# Binding the Toxin YoeB: Reading an Antibody Interface One Mutant at a Time

The target is YoeB, a bacterial toxin that cuts messenger RNA and is held in check by its partner antitoxin.

Target sequence: MKISFLEDGWHDYLYWQTQDKKTLKRINQIIKDIQRNPFDGIGKPEPLKFDLSGLWSRRINQEHRLIYQVLDNEIIIIQCRYHY

The binder is an antibody Fv, made of a heavy chain (HC) and a light chain (LC). Its starting version, the first baseline, reads:

Starting design: VH: QVQLQQSDAELVKPGASVKISCKASGYVFKYDLAHWAKQKPEQGLEWIGYIFPYRGTAKYNEKFKGKATLTADKSSSTAYMQLNSLTSEDSAVYFCKRTNSPHWGQGTTLTVSS VL: DIQMTQSPASLSVSVGETVTITCRASENVQKLLAWYQQKQGKSPQLLVYAASYLADGVPSRFSGSGSGTQYSLKINSLQSEDFGSYYCQHGKGTPYTFGGGTRLEIK

Predicted structure:
């Protein structure tokens, strides 16, 4: 299962790499769980609505969400900072 | 407000090509898949394929490979579907849609007539 | 390809009745299933996504359920505006095939 970061997702990932290693570890755990099962698992997977319809979220913590899209054999990380 | 505005109906001859447009507004076009579907009169829906505008990459139903070509222009938030080598079997209403969205385009009727 | 078998193909019912439409997938689609309503001459409209999430603006008399290979759309207390065609579609992988449709007509 290929993992790809879009520009915002990569910027968010680098932010966590320098600012908060606990949050980065949580993000890495979530990404591994998504690779195992994109639609069920940790972080309360939810399909998103409205202007983000077609995307999925996982809860990083109370303030932050990981937003991703599932393609055939690929997970695309759209964003992993802030709440949508 | 989310809106998908498709180009007008087309009347064309067999063997021709057409390009149907789907102009999006009210959402982040480049991050969502633009899907296309075909519906013949009084019949069901067929999924044609999608375009991922951020990358410009498309996936097709095998049935429509060679018939349909999907593209997108991120700067104008517009998805396109070109249909080639038209026959009467291509006469249908064609819809664009987002993945799990209540918003579909209004449909573009294609009539292929000799 | 994942085939979607939708039943019944048509149904003639009266206002106020409760109806259930089913879709069976040829393999597990992991609740990645949507339901659409299409009125004659109009675009389809999303009713349910991810098997059981009701789209905004859809009346609560509609509900979706199911898992694995078996999914249902239920309409309680049918209203006159509910007549039309209904389609399921899976989202488990390409091609994202539709069910054959169910035409719901006034008895």
């Amino acid at each position: 299962m290929k993992i790809s970061f879009l520009e915002d997702g990569w910027h968010d990932y680098l932010y966590w790499q320098t600012q908060d290693k606990k949050t980065l570890k949580r993000i890495n755990q979530i990404i591994k769980d998504i690779q195992r099962n994109p639609f069920d698992g940790i972080g309360k997977p939810e399909p998103l609505k409205f202007d983000l319809s077609g995307l999925w979220s996982r809860r990083i913590n109370q303030e932050h969400r990981l937003i991703y899209q599932v393609l055939d054999n690929e997970i695309i990380i759209i964003q992993c900072r802030y709440h949508y | 407000q989310v809106q998908l505005q498709q180009s007008d109906a087309e009347l064309v001859k067999p063997g021709a090509s057409v390009k149907i447009s789907c102009k999006a507004s009210g959402y982040v076009f480049k991050y969502d898949l633009a899907h296309w579907a075909k519906q013949k009169p009084e019949q069901g829906l067929e999924w044609i394929g999608y375009i991922f505008p951020y990358r410009g990459t498309a996936k097709y139903n095998e049935k429509f490979k060679g018939k349909a070509t999907l593209t997108a222009d991120k700067s104008s938030s517009t998805a396109y579907m070109q249909l080639n080598s038209l026959t009467s079997e291509d006469s249908a209403v064609y819809f664009c849609k987002r993945t799990n969205s209540p918003h579909w385009g209004q449909g573009t009727t294609l009539t292929v007539s000799s | 390809d994942i085939q979607m078998t939708q039943s019944p193909a048509s149904l003639s019912v009266s206002v106020g009745e409760t109806v259930t439409i089913t879709c069976r997938a040829s393999e597990n689609v992991q609740k990645l299933l949507a339901w659409y309503q299409q009125k004659q001459g109009k675009s389809p409209q999303l009713l349910v996504y991810a098997a059981s999430y009701l789209a905004d603006g859809v009346p609560s008399r509609f509900s979706g359920s199911g898992s694995g290979t078996q999914y249902s759309l239920k309409i309680n207390s049918l209203q006159s505006e509910d007549f039309g065609s209904y389609y399921c579609q899976h989202g488990k992988g390409t091609p994202y095939t539709f069910g054959g449709g169910t035409r719901l007509e006034i008895k």

Residues are numbered sequentially along each chain, not by an antibody scheme. Every structure and effect below is worked out by computer from modelled interfaces; none has been measured in an experiment.

The site on YoeB mixes greasy and charged surface. Strand residues Val70, Leu71, Ile76 and Ile78 offer hydrophobic side chains, as do Leu6, Phe39, Pro47 and Trp56 nearby. Among them lie the acidic residues Glu7, Asp40, Asp72 and Glu74. The binder meets this surface with the loops called CDRs, three per chain, and a few framework residues beside them. Each mutant is compared with the baseline of the moment and replaces it only if it is predicted to do better.

## HC Y54F + HC R55K

What happens when two neighbors in CDR-H2 change, tyrosine losing its hydroxyl and arginine giving way to lysine, which is also positive?

Prediction: the mutant is predicted to destabilize the complex, so the baseline stays. In the baseline, HC Tyr54 packs against target Leu6 and hydrogen-bonds to the backbone of target Glu7. HC Arg55 hydrogen-bonds to target Ser4 and forms a salt bridge with target Glu74, despite lying near the like-charged target Lys2. The mutant's pose is too uncertain to read new contacts from. Phenylalanine cannot replace the hydroxyl's hydrogen bond, which may be part of the cost.

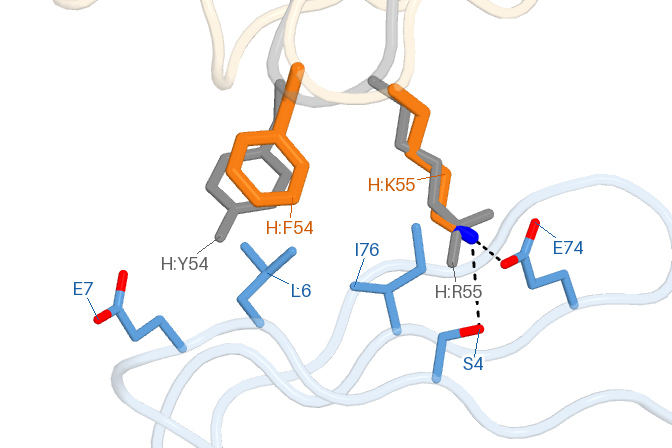
HC R55K and HC Y54F, with the old side chains in gray, the new ones in orange and target residues Ser4, Leu6, Glu7, Glu74 and Ile76 in blue. Throughout, dashed lines are the polar contacts of just the one model drawn; the description keeps to bonds found in a majority of the models.

## LC L32Y + LC G93V

In CDR-L1 a leucine becomes the larger, aromatic tyrosine, and in CDR-L3 a glycine gains a small greasy side chain. Does the complex notice?

Prediction: the mutant is predicted to leave stability about the same, and the baseline stays. LC Leu32 packs on target Phe39 and Trp56; LC Tyr32 packs on target Pro38, Phe39 and Val70 instead. Position 93 only grazes target Asp72 before and after. Elsewhere, HC Arg98 gains a hydrogen bond to the backbone of target Ser53, while LC Asp56 loses its packing on target Phe50. One hydrophobic contact set seems to stand in for another.

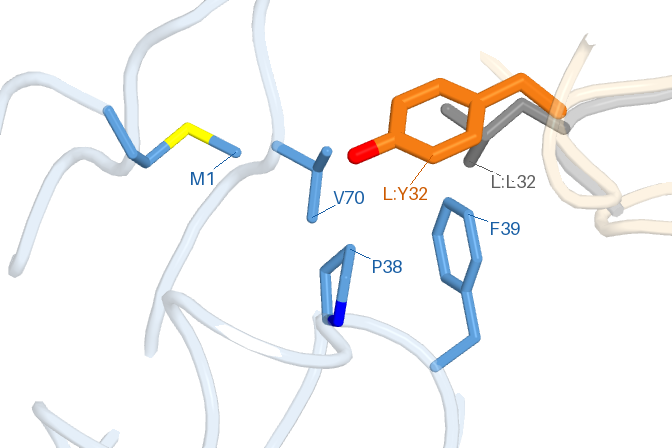
LC L32Y, with target residues Met1, Pro38, Phe39 and Val70.

## HC Y54L + LC T94L

Now HC position 54 loses both ring and hydroxyl, while a threonine in CDR-L3 becomes leucine. What do two greasy side chains do here?

Prediction: the mutant is predicted to destabilize the complex strongly. The baseline is kept. There, HC Tyr54 packs on target Leu6 and bonds to the backbone of target Glu7, and LC Thr94 hydrogen-bonds to target Asp72. No reliable arrangement is modelled for the mutant. Leucine offers no polar group for either hydrogen bond, a plausible reason, though the pair cannot show which mutation matters more.

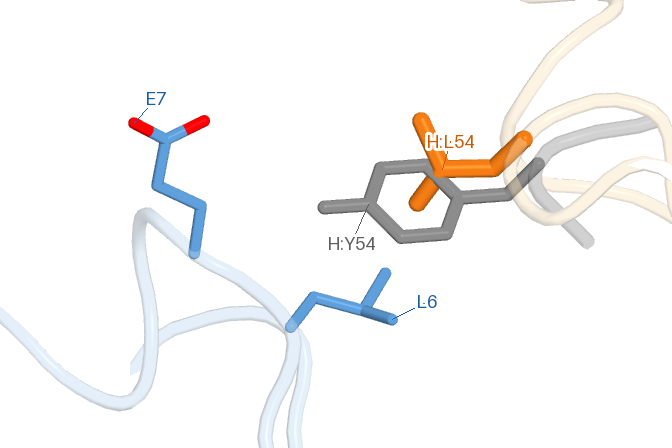
HC Y54L, with target residues Leu6 and Glu7.

## LC G93T + LC T94S

What if the neighboring CDR-L3 positions both carry small hydroxyl side chains, threonine at 93 and serine at 94?

Prediction: the mutant is predicted to be neither clearly more nor clearly less stable, and the baseline does not change. LC Thr93 now hydrogen-bonds to target Asp72, which glycine only brushes. LC Ser94 also reaches Asp72, but through its backbone, where Thr94 uses its side chain. The binder shifts slightly, HC Arg98 gains bonds to target Ser53, and LC Asp56 leaves target Phe50. The link to Asp72 survives in a new form, which fits the small net effect.

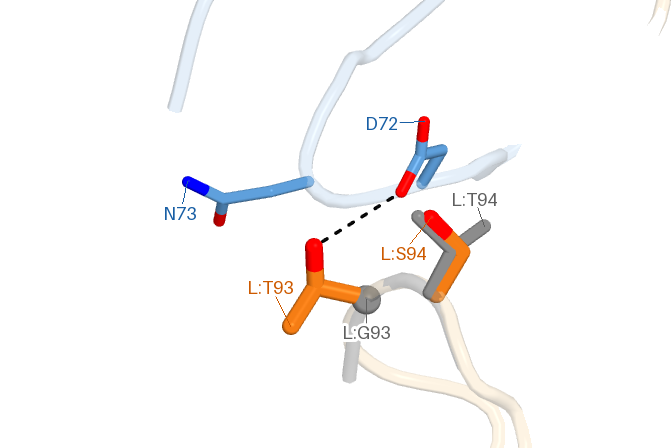
LC T94S and LC G93T, with target residues Asp72 and Asn73.

## HC S101L + LC Y49I

In CDR-H3 a small polar serine becomes leucine; in the light-chain framework a tyrosine becomes isoleucine. Is the added grease worth the lost ring?

Prediction: the mutant is predicted to destabilize the complex, leaving the baseline in place. HC Ser101 has only a marginal contact with target Ser53, whereas LC Tyr49 packs on target Pro47 and Lys49. The mutant's placement is not dependable, so its contacts stay unknown. Losing the broad aromatic surface at LC 49 may contribute, but the effect of HC S101L cannot be separated from it.

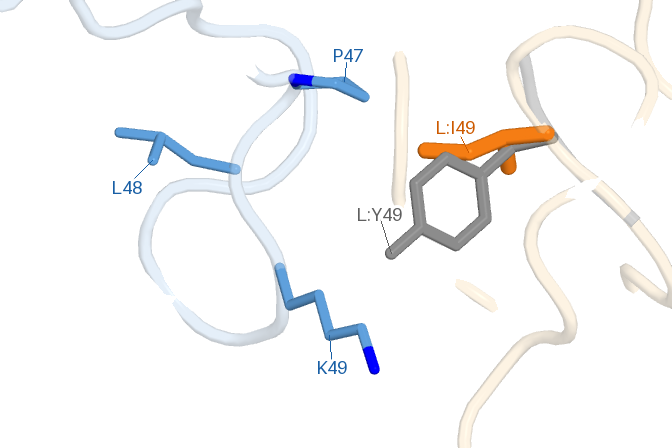
LC Y49I, with target residues Pro47, Leu48 and Lys49.

## HC V28I + HC S101I

HC position 101 changes again, this time to isoleucine, alongside a slightly larger side chain at position 28 in CDR-H1. How does this pair fare?

Prediction: the mutant is predicted to stabilize the complex and becomes the new baseline. HC Ile101 packs on target Gly54, where serine had little contact. HC Ile28 lightly touches target Asp51, Leu52 and Leu55, where valine has no lasting contact. The pose shifts too: HC Arg98 gains bonds to target Ser53 and HC Asn100 one to target Gln69, while LC Asp56 loses target Phe50. Extra hydrophobic surface may help, but the two mutations share the credit.

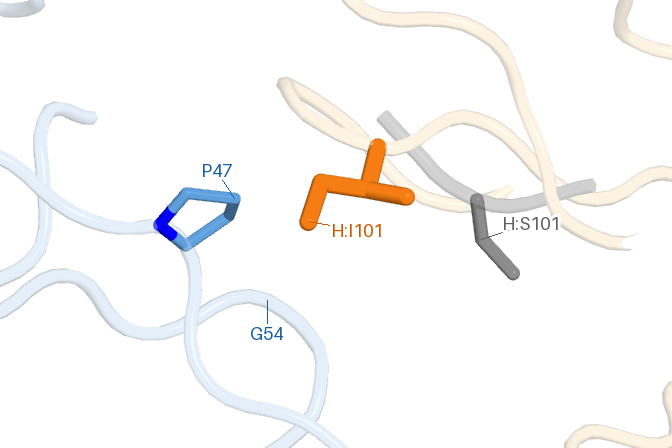
HC S101I, with target residues Pro47 and Gly54.

## HC N100L + HC I101A

What if CDR-H3 swaps its polar asparagine for leucine and trims the new isoleucine to alanine?

Prediction: the mutant is predicted to destabilize the complex, and the baseline holds. HC Asn100 hydrogen-bonds to target Gln69 and to the backbone of target Val70; HC Leu100 merely skims target Phe50. HC Ala101 packs on Phe50 rather than Gly54. As the binder shifts, LC Gln30 loses contacts with target Gln35 and Pro38, and LC Lys31 loses its salt bridge with target Asp40. Leucine's lack of polar groups likely explains the missing bonds at position 100.

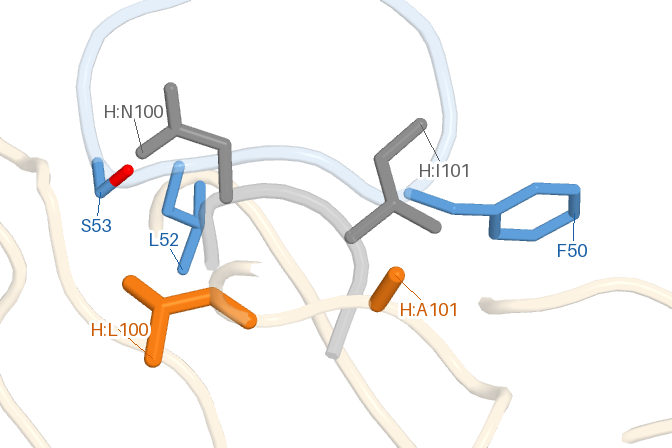
HC N100L and HC I101A, with target residues Phe50, Leu52 and Ser53.

## HC P102A + LC Y96N

A CDR-H3 proline becomes alanine, and a CDR-L3 tyrosine becomes the smaller, polar asparagine. What follows from giving up a ring?

Prediction: the mutant is predicted to stabilize the complex, and it becomes the baseline. LC Tyr96 packs on target Asp72 and hydrogen-bonds to both its side chain and its backbone; LC Asn96 keeps only the side-chain bond. HC position 102 has no steady target contact either way. LC Gly93 and Thr94 gain backbone hydrogen bonds to Asp72, and LC Leu32 packs on target Met1. Against that, HC Phe52 leaves target Ile76 and HC Lys59 loses its salt bridge with Asp72. These mixed changes do not clearly explain the gain.

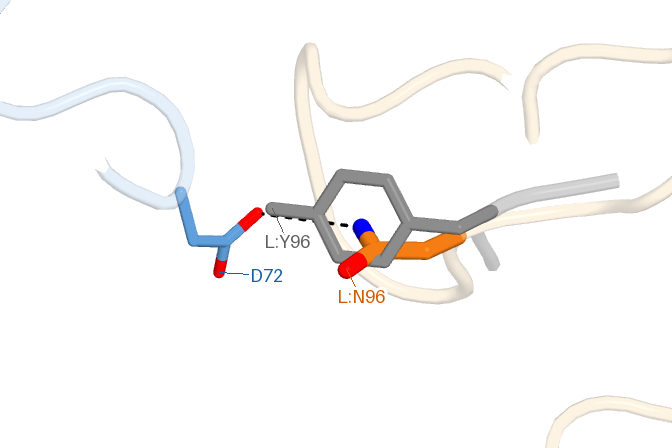
LC Y96N, with target residue Asp72.

## HC Y50F + LC Y53G

One CDR-H2 tyrosine loses just its hydroxyl, while a CDR-L2 tyrosine loses its whole side chain. How much do the two matter together?

Prediction: the mutant is predicted to destabilize the complex strongly; the baseline remains. HC Tyr50 packs on target Asp72 and hydrogen-bonds to it, while LC Tyr53 packs on target Pro47 and Trp56. The mutant has no well-defined pose. Glycine has no side chain to cover Pro47 and Trp56, and phenylalanine cannot make tyrosine's hydroxyl bond, so both losses may count.

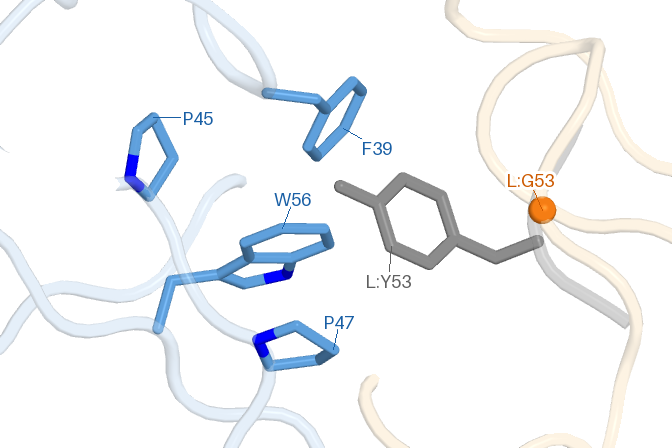
LC Y53G, with target residues Phe39, Pro45, Pro47 and Trp56.

## HC R55Y + HC N100F

What if aromatic side chains replace both a charged residue in CDR-H2 and a polar one in CDR-H3?

Prediction: the mutant is predicted to be far less stable in complex, and the baseline carries on. HC Arg55 bonds to target Ser4 and forms a salt bridge with target Glu74; HC Asn100 hydrogen-bonds to the backbone of target Val70. The modelled pose is too doubtful to show what replaces them. Tyrosine lacks the positive charge that pairs with Glu74, a likely part of the loss.

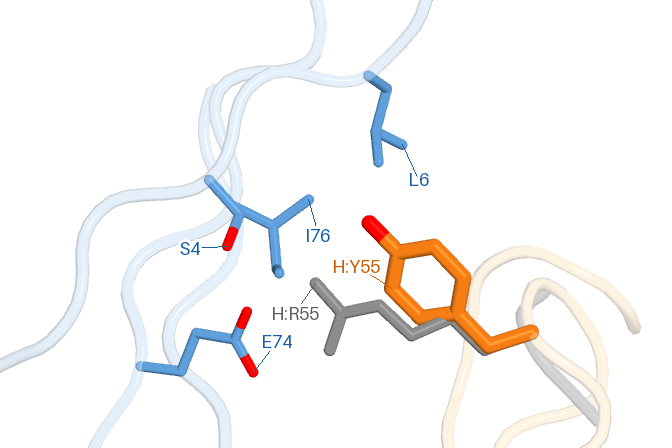
HC R55Y, with target residues Ser4, Leu6, Glu74 and Ile76.

## HC F52M + LC G93R

A CDR-H2 phenylalanine becomes flexible methionine, and a positive arginine enters CDR-L3 near the acidic target Asp72. Does opposite charge pay?

Prediction: the mutant is predicted to destabilize the complex by a wide margin, so the baseline stays. HC Met52 still packs on target Leu71, as phenylalanine does. LC Arg93 scarcely meets Asp72, and glycine's backbone hydrogen bond there is gone. In the shifted pose HC Tyr50 also loses Asp72 and HC Leu33 loses Leu71, despite new bonds from HC Tyr31 and Tyr54. A nearby opposite charge evidently does not ensure a salt bridge.

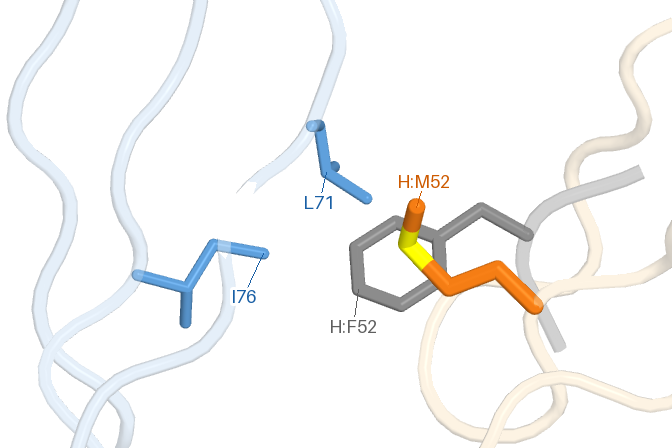
HC F52M, with target residues Leu71 and Ile76.

## HC N100D + LC Q30D

Two amide side chains, one in CDR-H3 and one in CDR-L1, become negatively charged aspartates. Can acids do the same work?

Prediction: the mutant is predicted to destabilize the complex strongly, and the baseline is unchanged. HC Asn100 bonds to the backbone of target Val70, but HC Asp100 packs on target Phe50. LC Gln30 bonds to the backbone of target Gln35 and Arg36, while LC Asp30 has no stable target contact. The lost polar contacts may matter, but the binder also sits differently, which blurs any residue-by-residue account.

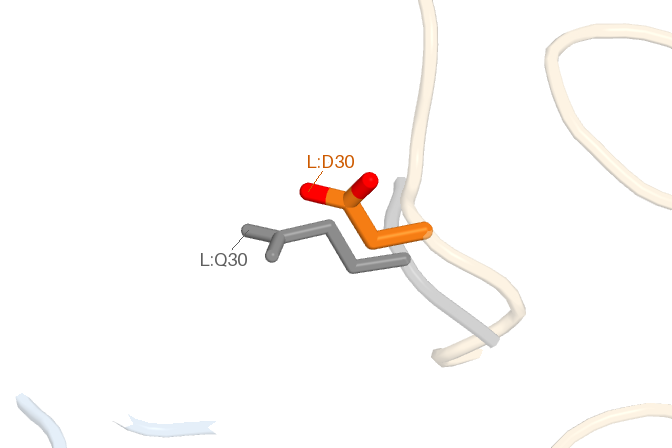
LC Q30D, with no target residue close enough to be drawn.

## LC L32S + LC Y49A

What if two light-chain side chains, a leucine in CDR-L1 and a framework tyrosine, shrink to serine and alanine?

Prediction: the mutant is predicted to destabilize the complex, and the baseline stays put. LC Leu32 packs on target Met1, Phe39 and Val70; serine only grazes Phe39. LC Tyr49 lightly touches target Pro47 and Trp56, and alanine reaches nothing steadily. New salt bridges from HC Lys59 to target Asp72 and LC Asp56 to target Lys49 do not rescue the mutant. Lost hydrophobic surface is the likely reason.

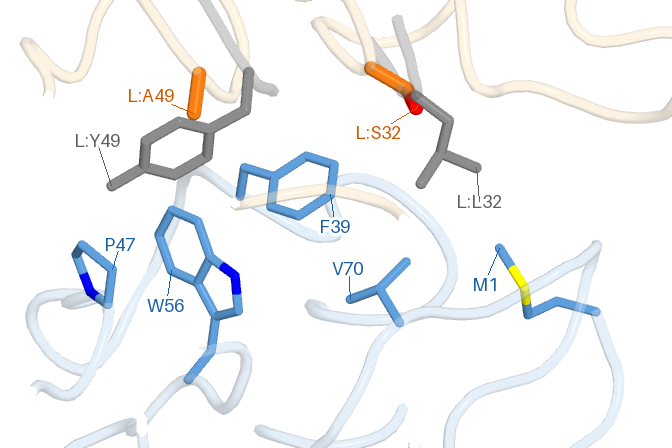
LC L32S and LC Y49A, with target residues Met1, Phe39, Pro47, Trp56 and Val70.

## HC D32E + LC T94V

In CDR-H1 an aspartate grows into glutamate, keeping its charge; in CDR-L3 threonine becomes valine, similar in size but without a hydroxyl. Are these gentle changes?

Prediction: the mutant is predicted to destabilize the complex strongly, and the baseline survives. HC Glu32 gains packing on target Leu55 and a hydrogen bond to target Tyr84, where aspartate barely meets target Gln69 and Leu71. LC Thr94 hydrogen-bonds to target Asp72 through both backbone and side chain; LC Val94 keeps neither. Valine's nonpolar side chain may explain part of this, but the whole pose differs.

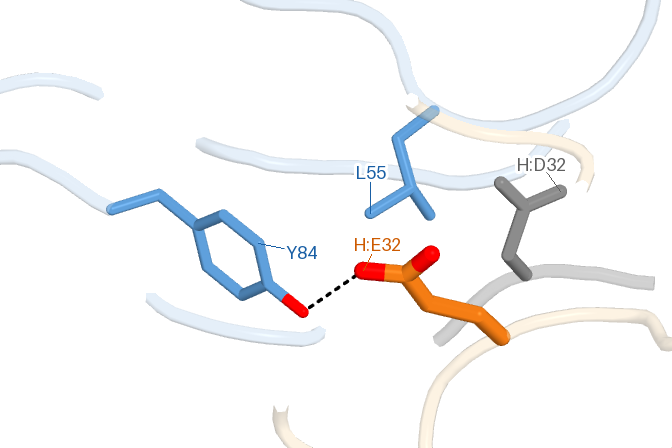
HC D32E, with target residues Leu55 and Tyr84.

## HC R55N + LC Y53L

What if arginine at HC 55 becomes polar but uncharged, and tyrosine at LC 53 becomes greasy but not aromatic?

Prediction: the mutant is predicted to be much less stable in complex, and the baseline is retained. HC Asn55 has no steady contact, so the bond to target Ser4 and the salt bridge with target Glu74 disappear. LC Leu53 likewise loses target Pro47 and Trp56. The pose shifts, and LC Gln30 and Lys31 lose their polar contacts as well. Asparagine's missing charge accounts for the lost salt bridge, though not necessarily for the whole effect.

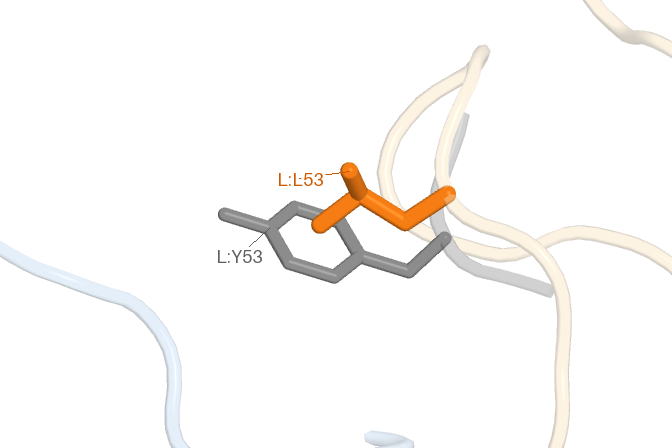
LC Y53L, with no target residue close enough to be drawn.

## HC L33Y + HC I101P

A CDR-H1 leucine becomes the bulkier tyrosine, and the CDR-H3 isoleucine becomes rigid proline. Can the heavy chain absorb both?

Prediction: the mutant is predicted to destabilize the complex strongly, so the baseline stands. HC Leu33 packs on target Leu71 and HC Ile101 on target Gly54. With no trustworthy pose for the mutant, the contacts cannot explain the size of the effect; tyrosine's extra bulk is one possible problem.

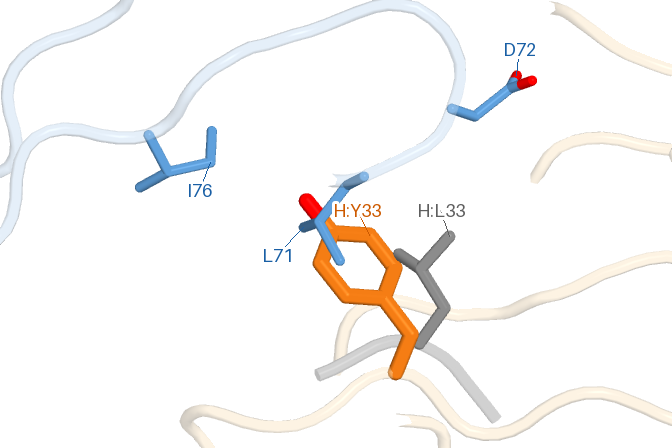
HC L33Y, with target residues Leu71, Asp72 and Ile76.

## LC G91N + LC G93Y

Two CDR-L3 glycines gain side chains, a polar asparagine and a large aromatic tyrosine. Is there room for them?

Prediction: the mutant is predicted to stabilize the complex and becomes the baseline. Its own contacts do not explain why: LC Asn91 holds nothing steadily, and LC Tyr93 only brushes target Asp72 and Asn73, without glycine's backbone bond to Asp72. The gains lie elsewhere. HC Tyr31 makes a backbone hydrogen bond to target Gln69, HC Phe52 packs on target Ile76, and HC Lys59 forms a salt bridge with Asp72. HC Ile101 loses Gly54, and LC Leu32 loses Met1.

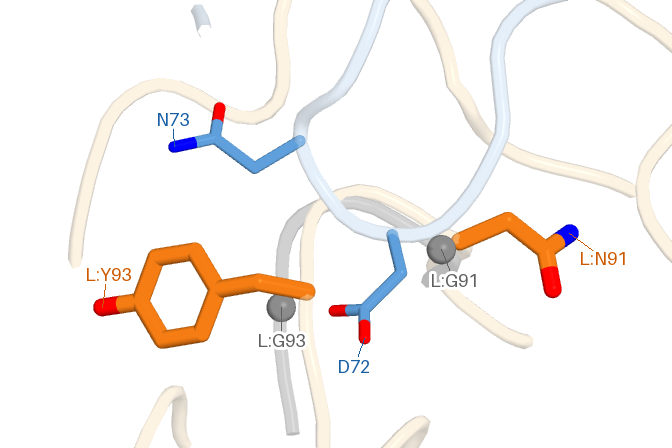
LC G93Y and LC G91N, with target residues Asp72 and Asn73.

## The best design

This last baseline is the best overall, predicted to be far more stable in complex than the start. It combines HC V28I + S101I + P102A with LC G91N + G93Y + Y96N.

Final design: VH: QVQLQQSDAELVKPGASVKISCKASGYIFKYDLAHWAKQKPEQGLEWIGYIFPYRGTAKYNEKFKGKATLTADKSSSTAYMQLNSLTSEDSAVYFCKRTNIAHWGQGTTLTVSS VL: DIQMTQSPASLSVSVGETVTITCRASENVQKLLAWYQQKQGKSPQLLVYAASYLADGVPSRFSGSGSGTQYSLKINSLQSEDFGSYYCQHNKYTPNTFGGGTRLEIK

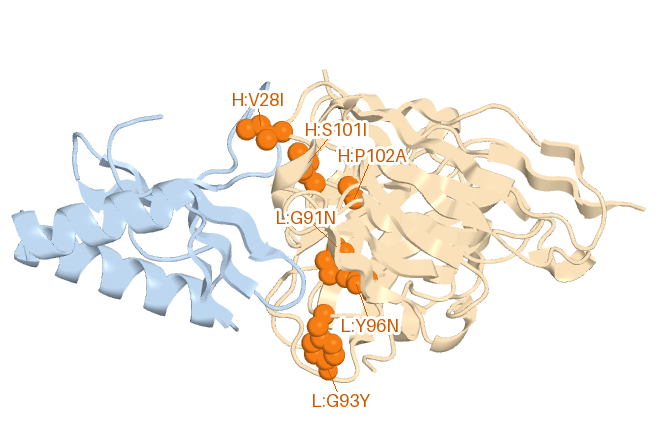
The whole final complex, with the target in pale blue, the binder in pale orange and the side chains that differ from the start as orange spheres.

## What this target wants from a binder

The predictions favor hydrophobic side chains over the greasy strand surface. HC Leu33 and Phe52 cover target Leu71, with Phe52 also reaching Ile76. LC Tyr49 and Tyr53 cover Pro47 and Trp56, and every smaller or non-aromatic replacement tried there sits in a destabilized mutant. LC 32 appears to accept leucine or tyrosine, but serine looks poor.

Polar contacts need the right group in the right place. HC Arg55 pairs with target Glu74, and lysine, tyrosine and asparagine all appear in worse mutants. HC Tyr54 fares best unchanged. HC Asn100 and LC Gln30 suit backbone contacts, and the replacements tried look unfavorable. Around target Asp72, HC Tyr50 and Lys59 contribute, and LC 94 seems to favor a small hydroxyl residue over leucine or valine.

LC 93 is more permissive: valine and threonine change little and tyrosine appears in a better mutant, but arginine appears in a much worse one. At HC 101, isoleucine is favored over the alanine and proline that replaced it. Because every mutant pairs two mutations, these are leads rather than proofs. The safest course is to keep the charged and aromatic anchors, avoid swapping polar contacts for grease, and not count on a nearby opposite charge to form a salt bridge.